# Shaping a minibinder against ApaG

The starting design is a 65-residue minibinder that sits against the Co2+/Mg2+ efflux protein ApaG, from Bdellovibrionota, using a helix, a strand and its tail. Every structure and binding effect here is computed rather than measured.

Target sequence: MLVDTPYIATTKGIQVKVAPVYDEERSLPDQNLFIFMYAVEFINNSQLQVQLISRHWIIRNGRNEESIVTGAGVVGEQPILEPDMTYHYSSQCPLDTPSGSMRGHFEFQYQNGQKFKVEIPPFFLRLQDTLGNLSGLYNPIN

Starting design: MTQAEEMLEVLKEARKLVKKDPDGTVAFEENDGDTEAKVEFITPSGKKIFIKEFKSKGKKLPFLF

Backbone model:
């Protein structure tokens, strides 16, 4: 499966890819509700086991207003990634403008308990990013 | 009271607080294990103003980041 995303960053061997898509079905643009989905892929290219502990998002809307989101894990999980393992999840971001951006970091932990931040590549949330532009990751057929 | 209507209420209230105090921050704290989310406005002095709390059983909330 091919994911063509420019949003890629690597920190300490942990690669993060993000693919955003505007959700036309759940959005209510006449009421200023714009829902964006995004897929996230982690690849552990290091030689050490790591565990995802928490996420920290900085979200900016089209009026340059910023919000902070923190939470344990992702989608109710704190996955443990062995060397060469990948992990995927998807989620969503509500905005009150038709465009914006997201950035931030994940917090990971080595087996010895030492924590470190993994950068999230800053990405745009745009109406022009549609499901037709992405292979597989945003299309939950089945 | 749909989830979309609740989300719109949160965004509207957050907008009002940001307009009154542009140096404050809207903060979402999500507990993915129990599908809970709390939304607060944090003033520059660190005061927290409650906006909304969401709780659901089962899978994550639709707006969960």
């Amino acid at each position: 499966m091919l994911v063509d995303t420019p949003y890629i960053a690597t920190t300490k061997g942990i690669q993060v890819k993000v693919a955003p898509v505007y959700d036309e079905e759940r959005s209510l643009p006449d009421q200023n509700l714009f829902i964006f989905m995004y897929a996230v892929e982690f690849i552990n290219n290091s030689q050490l086991q790591v565990q995802l502990i928490s996420r920290h998002w900085i979200i900016r809307n089209g009026r340059n207003e910023e919000s902070i989101v923190t939470g344990a894990g992702v989608v109710g999980e704190q996955p443990i990634l062995e060397p060469d393992m990948t992990y995927h999840y998807s989620s969503q971001c509500p905005l009150d403008t038709p465009s914006g951006s997201m950035r931030g970091h994940f917090e990971f932990q080595y087996q010895n308990g030492q924590k470190f931040k993994v950068e999230i590549p800053p990405f745009f949330l745009r109406l022009q990013d549609t499901l037709g532009n992405l292979s597989g990751l945003y299309n939950p057929i089945n | 009271m749909t989830q979309a209507e609740e989300m719109l209420e949160v965004l509207k209230e957050a907008r009002k607080l940001v307009k009154k105090d542009p140096d404050g921050t809207v903060a979402f704290e999500e507990n993915d294990g129990d599908t809970e989310a709390k939304v607060e406005f944090i003033t520059p002095s660190g005061k927290k103003i409650f906006i909304k709390e969401f709780k659901s059983k089962g899978k994550k909330l639709p707006f969960l980041f």

The binder's first helix lies across target L33, P94 and D96. Its first strand pairs with the backbone of target I68 and T70, and its tail sets F65 against target I59, V69, C93 and P94. Each round makes substitutions in the best binder design so far.

## The paired strand and its neighbors

Is predicted binding gained or reduced with R15Q and F28V? Gained, by a large margin, and both carry forward. Binder R15 formed a salt bridge with target E65 but sat near the positive target R63; glutamine removes that like-charge pairing and hydrogen-bonds to target D96. Binder V28 keeps the backbone bond to target T70, loses contact with I68 and V69, and adds a bond to R55. The pose shifts too, and neither substitution can take sole credit.

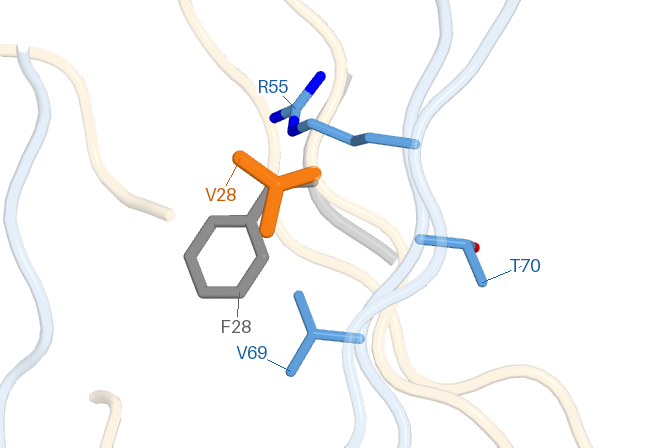
F28V near target R55, V69 and T70, with the old binder overlaid on the new pose, the old side chain gray, the new one orange and target residues blue. Here and below, any dashes link polar atoms that lie close in one sampled model; only those that persist from model to model count as bonds in the text.

Would you call I42V with L64T a predicted gain, a loss or neutral? A large loss, so both are dropped. Binder L64 had rested on target Q92 and P94, while binder I42 had no lasting target contact. The variant finds no reliable pose, leaving the cause open.

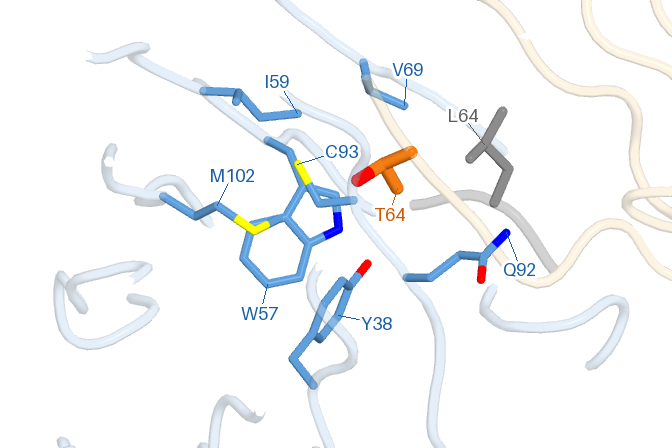
L64T with target residues including V69, Q92 and C93.

Does a variant with A27V, E30F, L64T and F65I outperform the best design so far? Yes, in the prediction, and all four are kept. As the pose shifts, binder F30 trades the glutamate's salt bridge with target R55 for packing on V69 and a backbone bond with T70. Binder T64 hydrogen-bonds to target R55 and S91, the smaller I65 still touches target V69 and P94, and V27 contributes little contact. So L64T, part of the previous loss, is tolerated in this company.

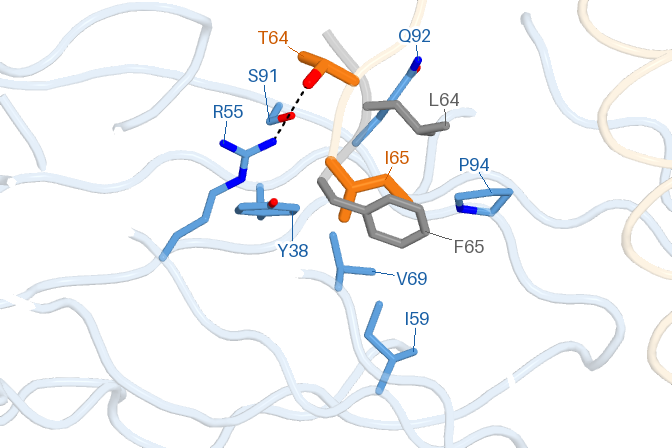
F65I and L64T near target R55, V69, S91 and P94.

Do F30L and I65F raise or lower modelled binding? They lower it, and neither stays. Binder L30 holds the backbone bond with target T70 but loses the packing on V69. Binder F65 reaches target I59 and C93 again, which suggests that more contact at the tail need not make up for less on the strand.

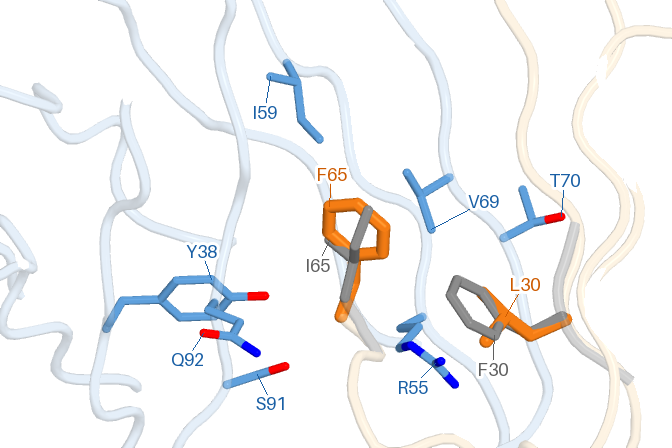
I65F and F30L near target I59, V69 and T70.

How should we label A4L, V28T, F30H and P62F: gain, loss or neutral? A predicted loss, and we set them aside. Binder L4 adds packing on target L33 and I35, F62 reaches target V75, and T28 keeps the valine's contacts. Binder H30 leans on target R55 instead of V69. Giving up that hydrophobic contact may matter again, though four substitutions blur the cause.

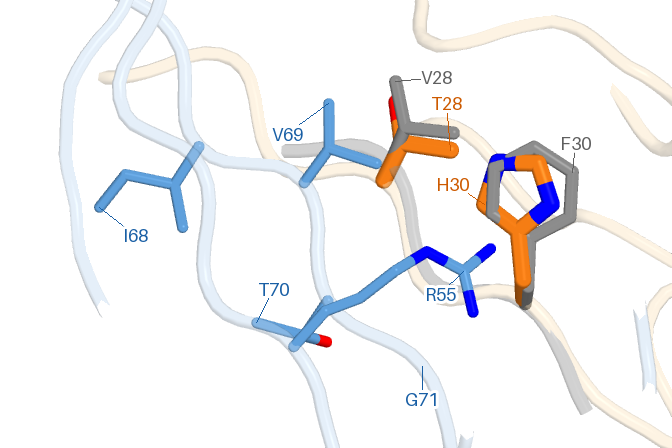
F30H and V28T beside target R55, V69 and T70.

Can Q15K, V26L, D34N and I65E beat the best design so far? No, they are predicted to do far worse and are discarded. Binder K15 returns a positive charge near target R63, N34 loses the aspartate's salt bridge with target R55, and L26 adds a backbone bond with target E66. The binder's new E65 pairs with target R55 but leaves V69 and P94, plausibly a poor exchange for a hydrophobic anchor.

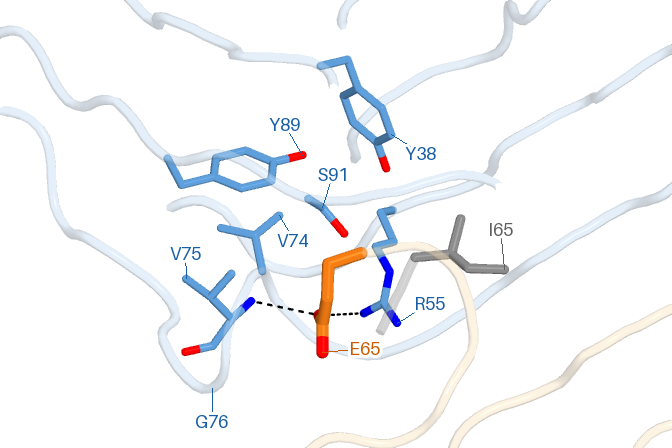
I65E near target R55, V75 and S91.

## The helix face and the tail loop

Is binding expected to rise or fall with L11G and Q15F? It falls steeply, so neither is retained. Binder L11 had lain against target D96, and Q15 had brushed target R63 and D96; neither replacement holds a contact. Glycine also tends to loosen a helix, which may add to the cost.

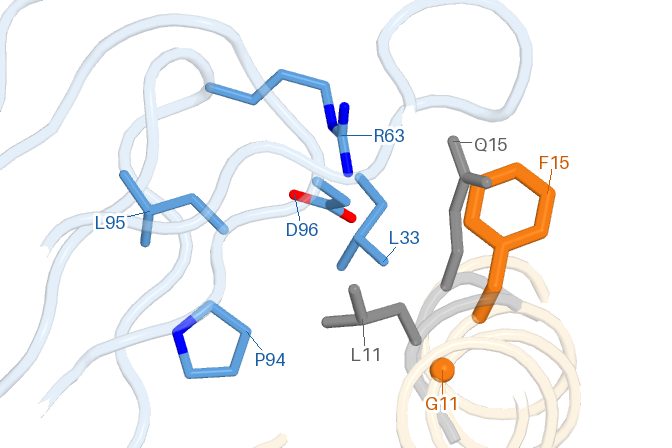
L11G and Q15F with target R63, P94 and D96.

Gain, loss or neutral for M7L with T25S? A computed gain, and both join the best design so far. Each makes less contact: binder M7 lay on target L33, I35 and P94, whereas L7 only grazes P94, and S25 eases off target I68. Meanwhile binder A4 and L8 settle on target P94, and binder E5 on target L33. The benefit may come from this reseating of the helix.

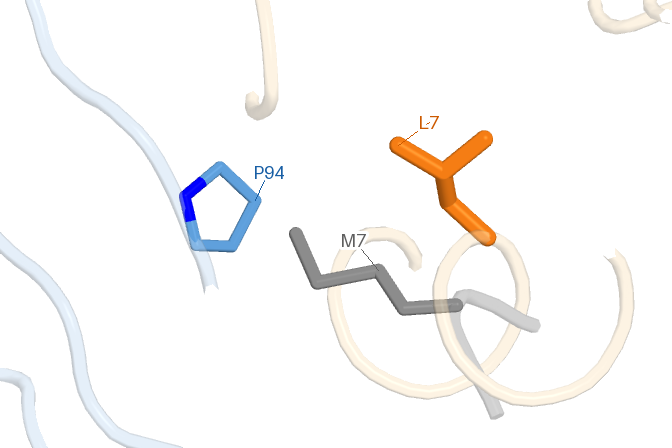
M7L beside target P94, with the old binder overlaid on the new pose.

Does pairing E29K with K60I improve on that design? No, it underperforms in the model and is left behind. Binder position 29 hardly meets target T70 either way, while I60 packs against target V75, which the lysine only skimmed. Yet binder L8 slips from target P94 back to Q31 and L33, perhaps undoing the helix's better seating.

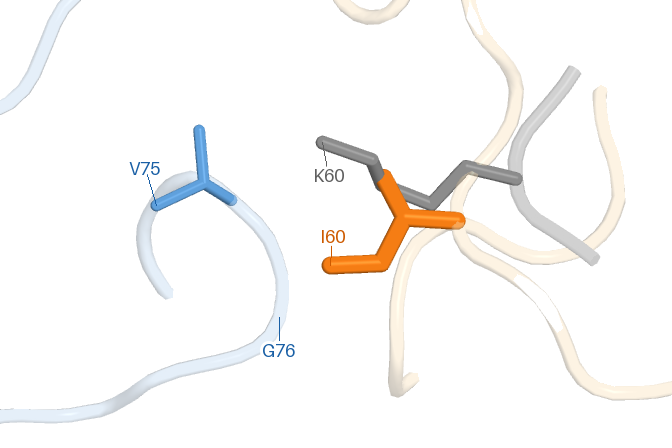
K60I near target V75 and G76.

Is predicted binding strengthened or weakened by L8Y and Q15L? Greatly weakened, and both are rejected. Binder L8 had fitted against target P94, L95 and D96; the bulkier tyrosine lies on L33, I35 and P94 instead. Binder Q15 had come to touch target E65 and hydrogen-bond to the backbone of E66, a bond a leucine side chain cannot make.

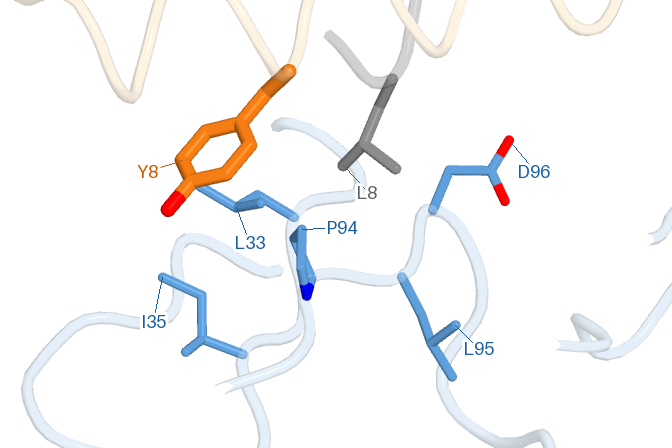
L8Y among target L33, I35, P94, L95 and D96.

## Across helix, strand and tail

Which label fits V28L, F30L, F63L and I65E: gain, loss or neutral? A heavy predicted loss, with nothing kept. No dependable pose emerges, so there are no new contacts to read. Binder F63 had little contact, but V28, F30 and I65 all pressed on target V69, and altering them together may dismantle that cluster.

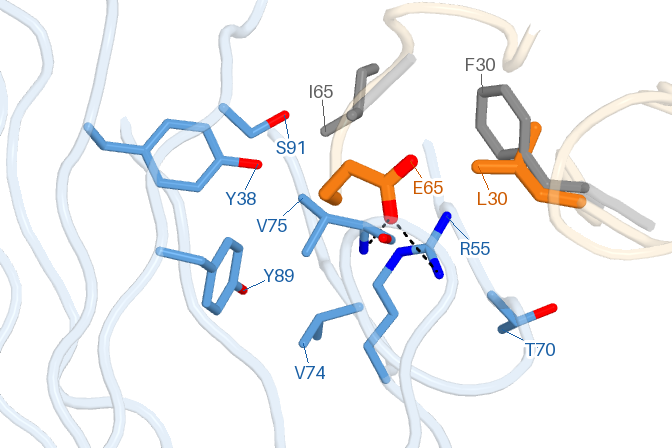
I65E and F30L with target R55, T70 and S91.

Do A4N, E5Q, L8M and E29V outperform the best design so far? No, the two are predicted to perform alike, so the design stays unchanged. Binder M8, flexible and hydrophobic, keeps the leucine's three target partners. Binder N4 adds contact with target L33 and Q5 bonds to target Q31, without evident benefit, while V29 stays at the margin.

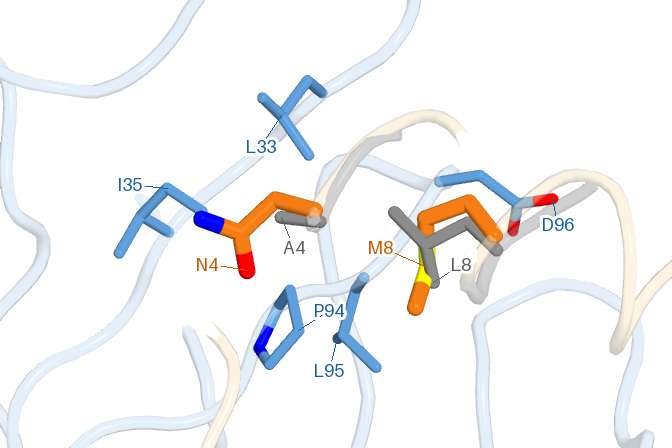
L8M and A4N near target L33, P94, L95 and D96.

Is computed binding gained or reduced with E5A and S25A? Neither; it is about the same, and they are not adopted. Binder A5 largely lets go of target L33, and A25 skims target I68 as the serine did. Those two side chains seem to carry little of the load.

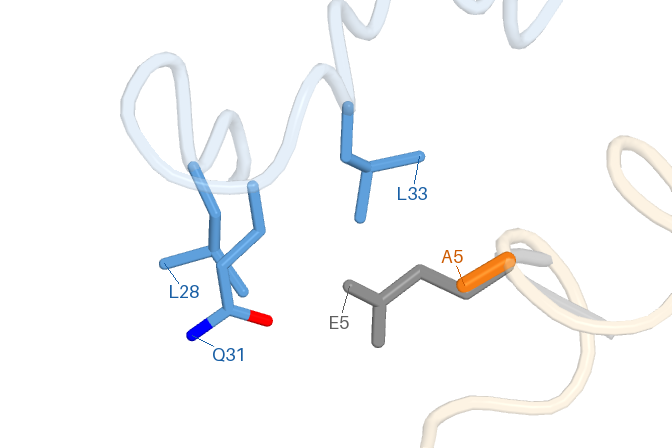
E5A near target L28, Q31 and L33.

Is S25T with I65Q a gain, a loss or neutral? A modelled loss, so we keep neither. Binder T25 regains packing on target I68. Binder Q65 makes several hydrogen bonds and reaches target Y38, W57 and M102, but leaves P94, as does binder L8. Burying a polar amide among largely hydrophobic residues may cost more than those bonds repay.

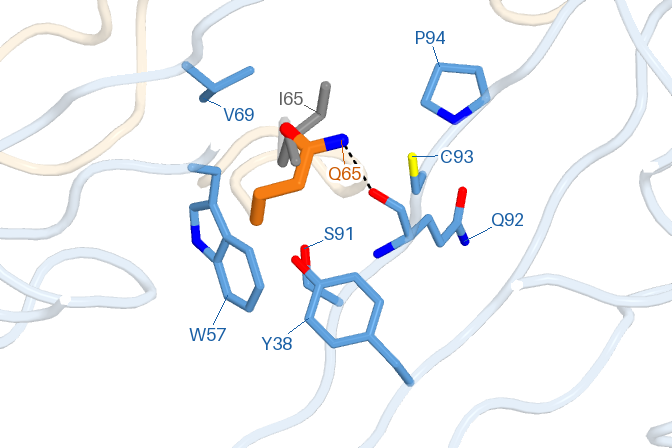
I65Q among target Y38, W57, V69 and S91.

Does a variant carrying L8P, Q15E, V26I and E29S do better than the best design so far? No, it is predicted to do much worse and goes no further. Its pose is uncertain. Proline would replace binder L8's packing on target P94 and probably distort the helix, while binder E15 would bring a negative charge near target E65. Both are possible causes.

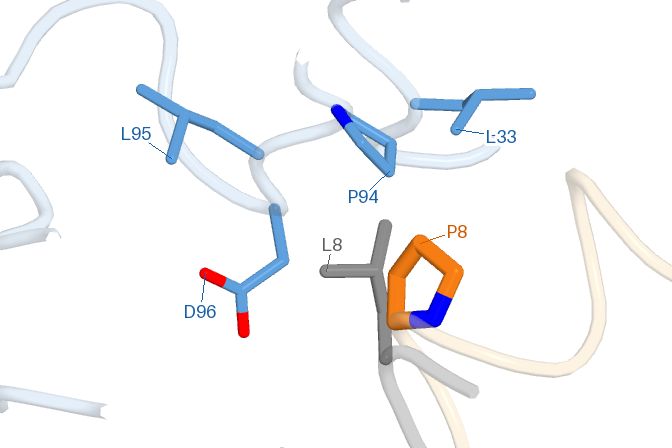
L8P with target L33, P94, L95 and D96.

Do K12H and K60I add to predicted binding or reduce it? They reduce it, and both are dropped. Binder H12 removes a like-charge pairing with target R63, and I60 again packs on target V75. Both look helpful locally, but binder A4 and L8 leave target P94, just as with the earlier K60I variant. The contacts do not explain why the helix moves.

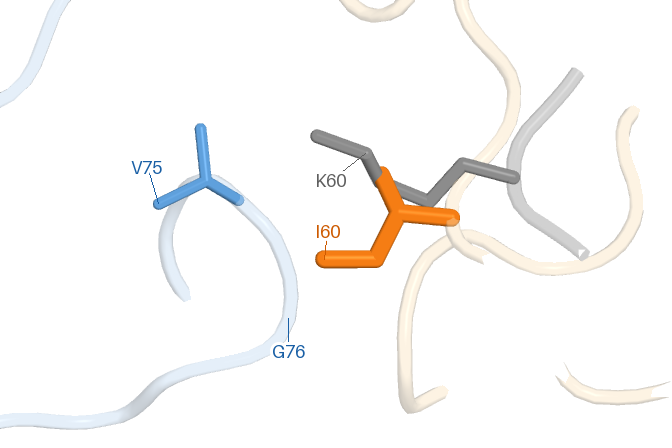
K60I beside target V75 and G76.

## The whole interface

The best design overall carries M7L, R15Q, T25S, A27V, F28V, E30F, L64T and F65I. It is predicted to bind far better than the start, with a confidently modelled interface.

Final design: MTQAEELLEVLKEAQKLVKKDPDGSVVVEFNDGDTEAKVEFITPSGKKIFIKEFKSKGKKLPFTI

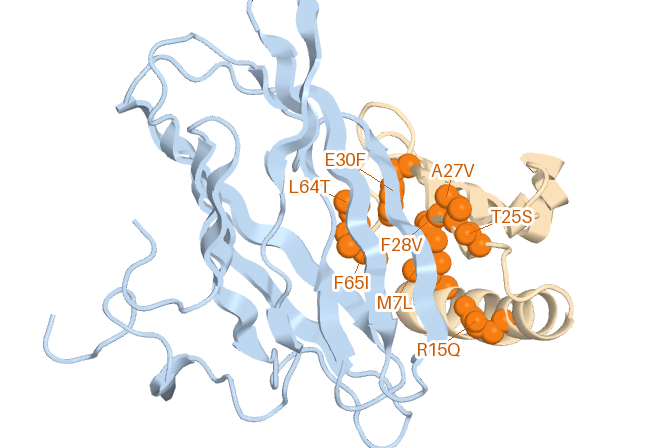
The whole final complex, with the target pale blue, the binder pale orange and side chains that differ from the start as orange spheres.

What does ApaG want from a binder? The predictions favor a strand whose positions 26, 28 and 30 pair with the backbone of target I68 and T70, with valine at 28 and phenylalanine at 30 covering target V69. They favor a tail with isoleucine at 65 against target I59, V69 and P94, held by backbone bonds to target R55, S91 and Q92, and with binder D34 balancing the charge of R55. On the helix, they favor leucine or methionine at 8 over target P94 and a neutral hydrogen-bonding glutamine at 15.

Most substitutions come in groups, so the cautions are inferences. The predictions argue against charged or hydrophobic residues at binder position 15, polar ones at 65, isoleucine at 60, tyrosine at 8, and glycine or proline on the helix's binding face.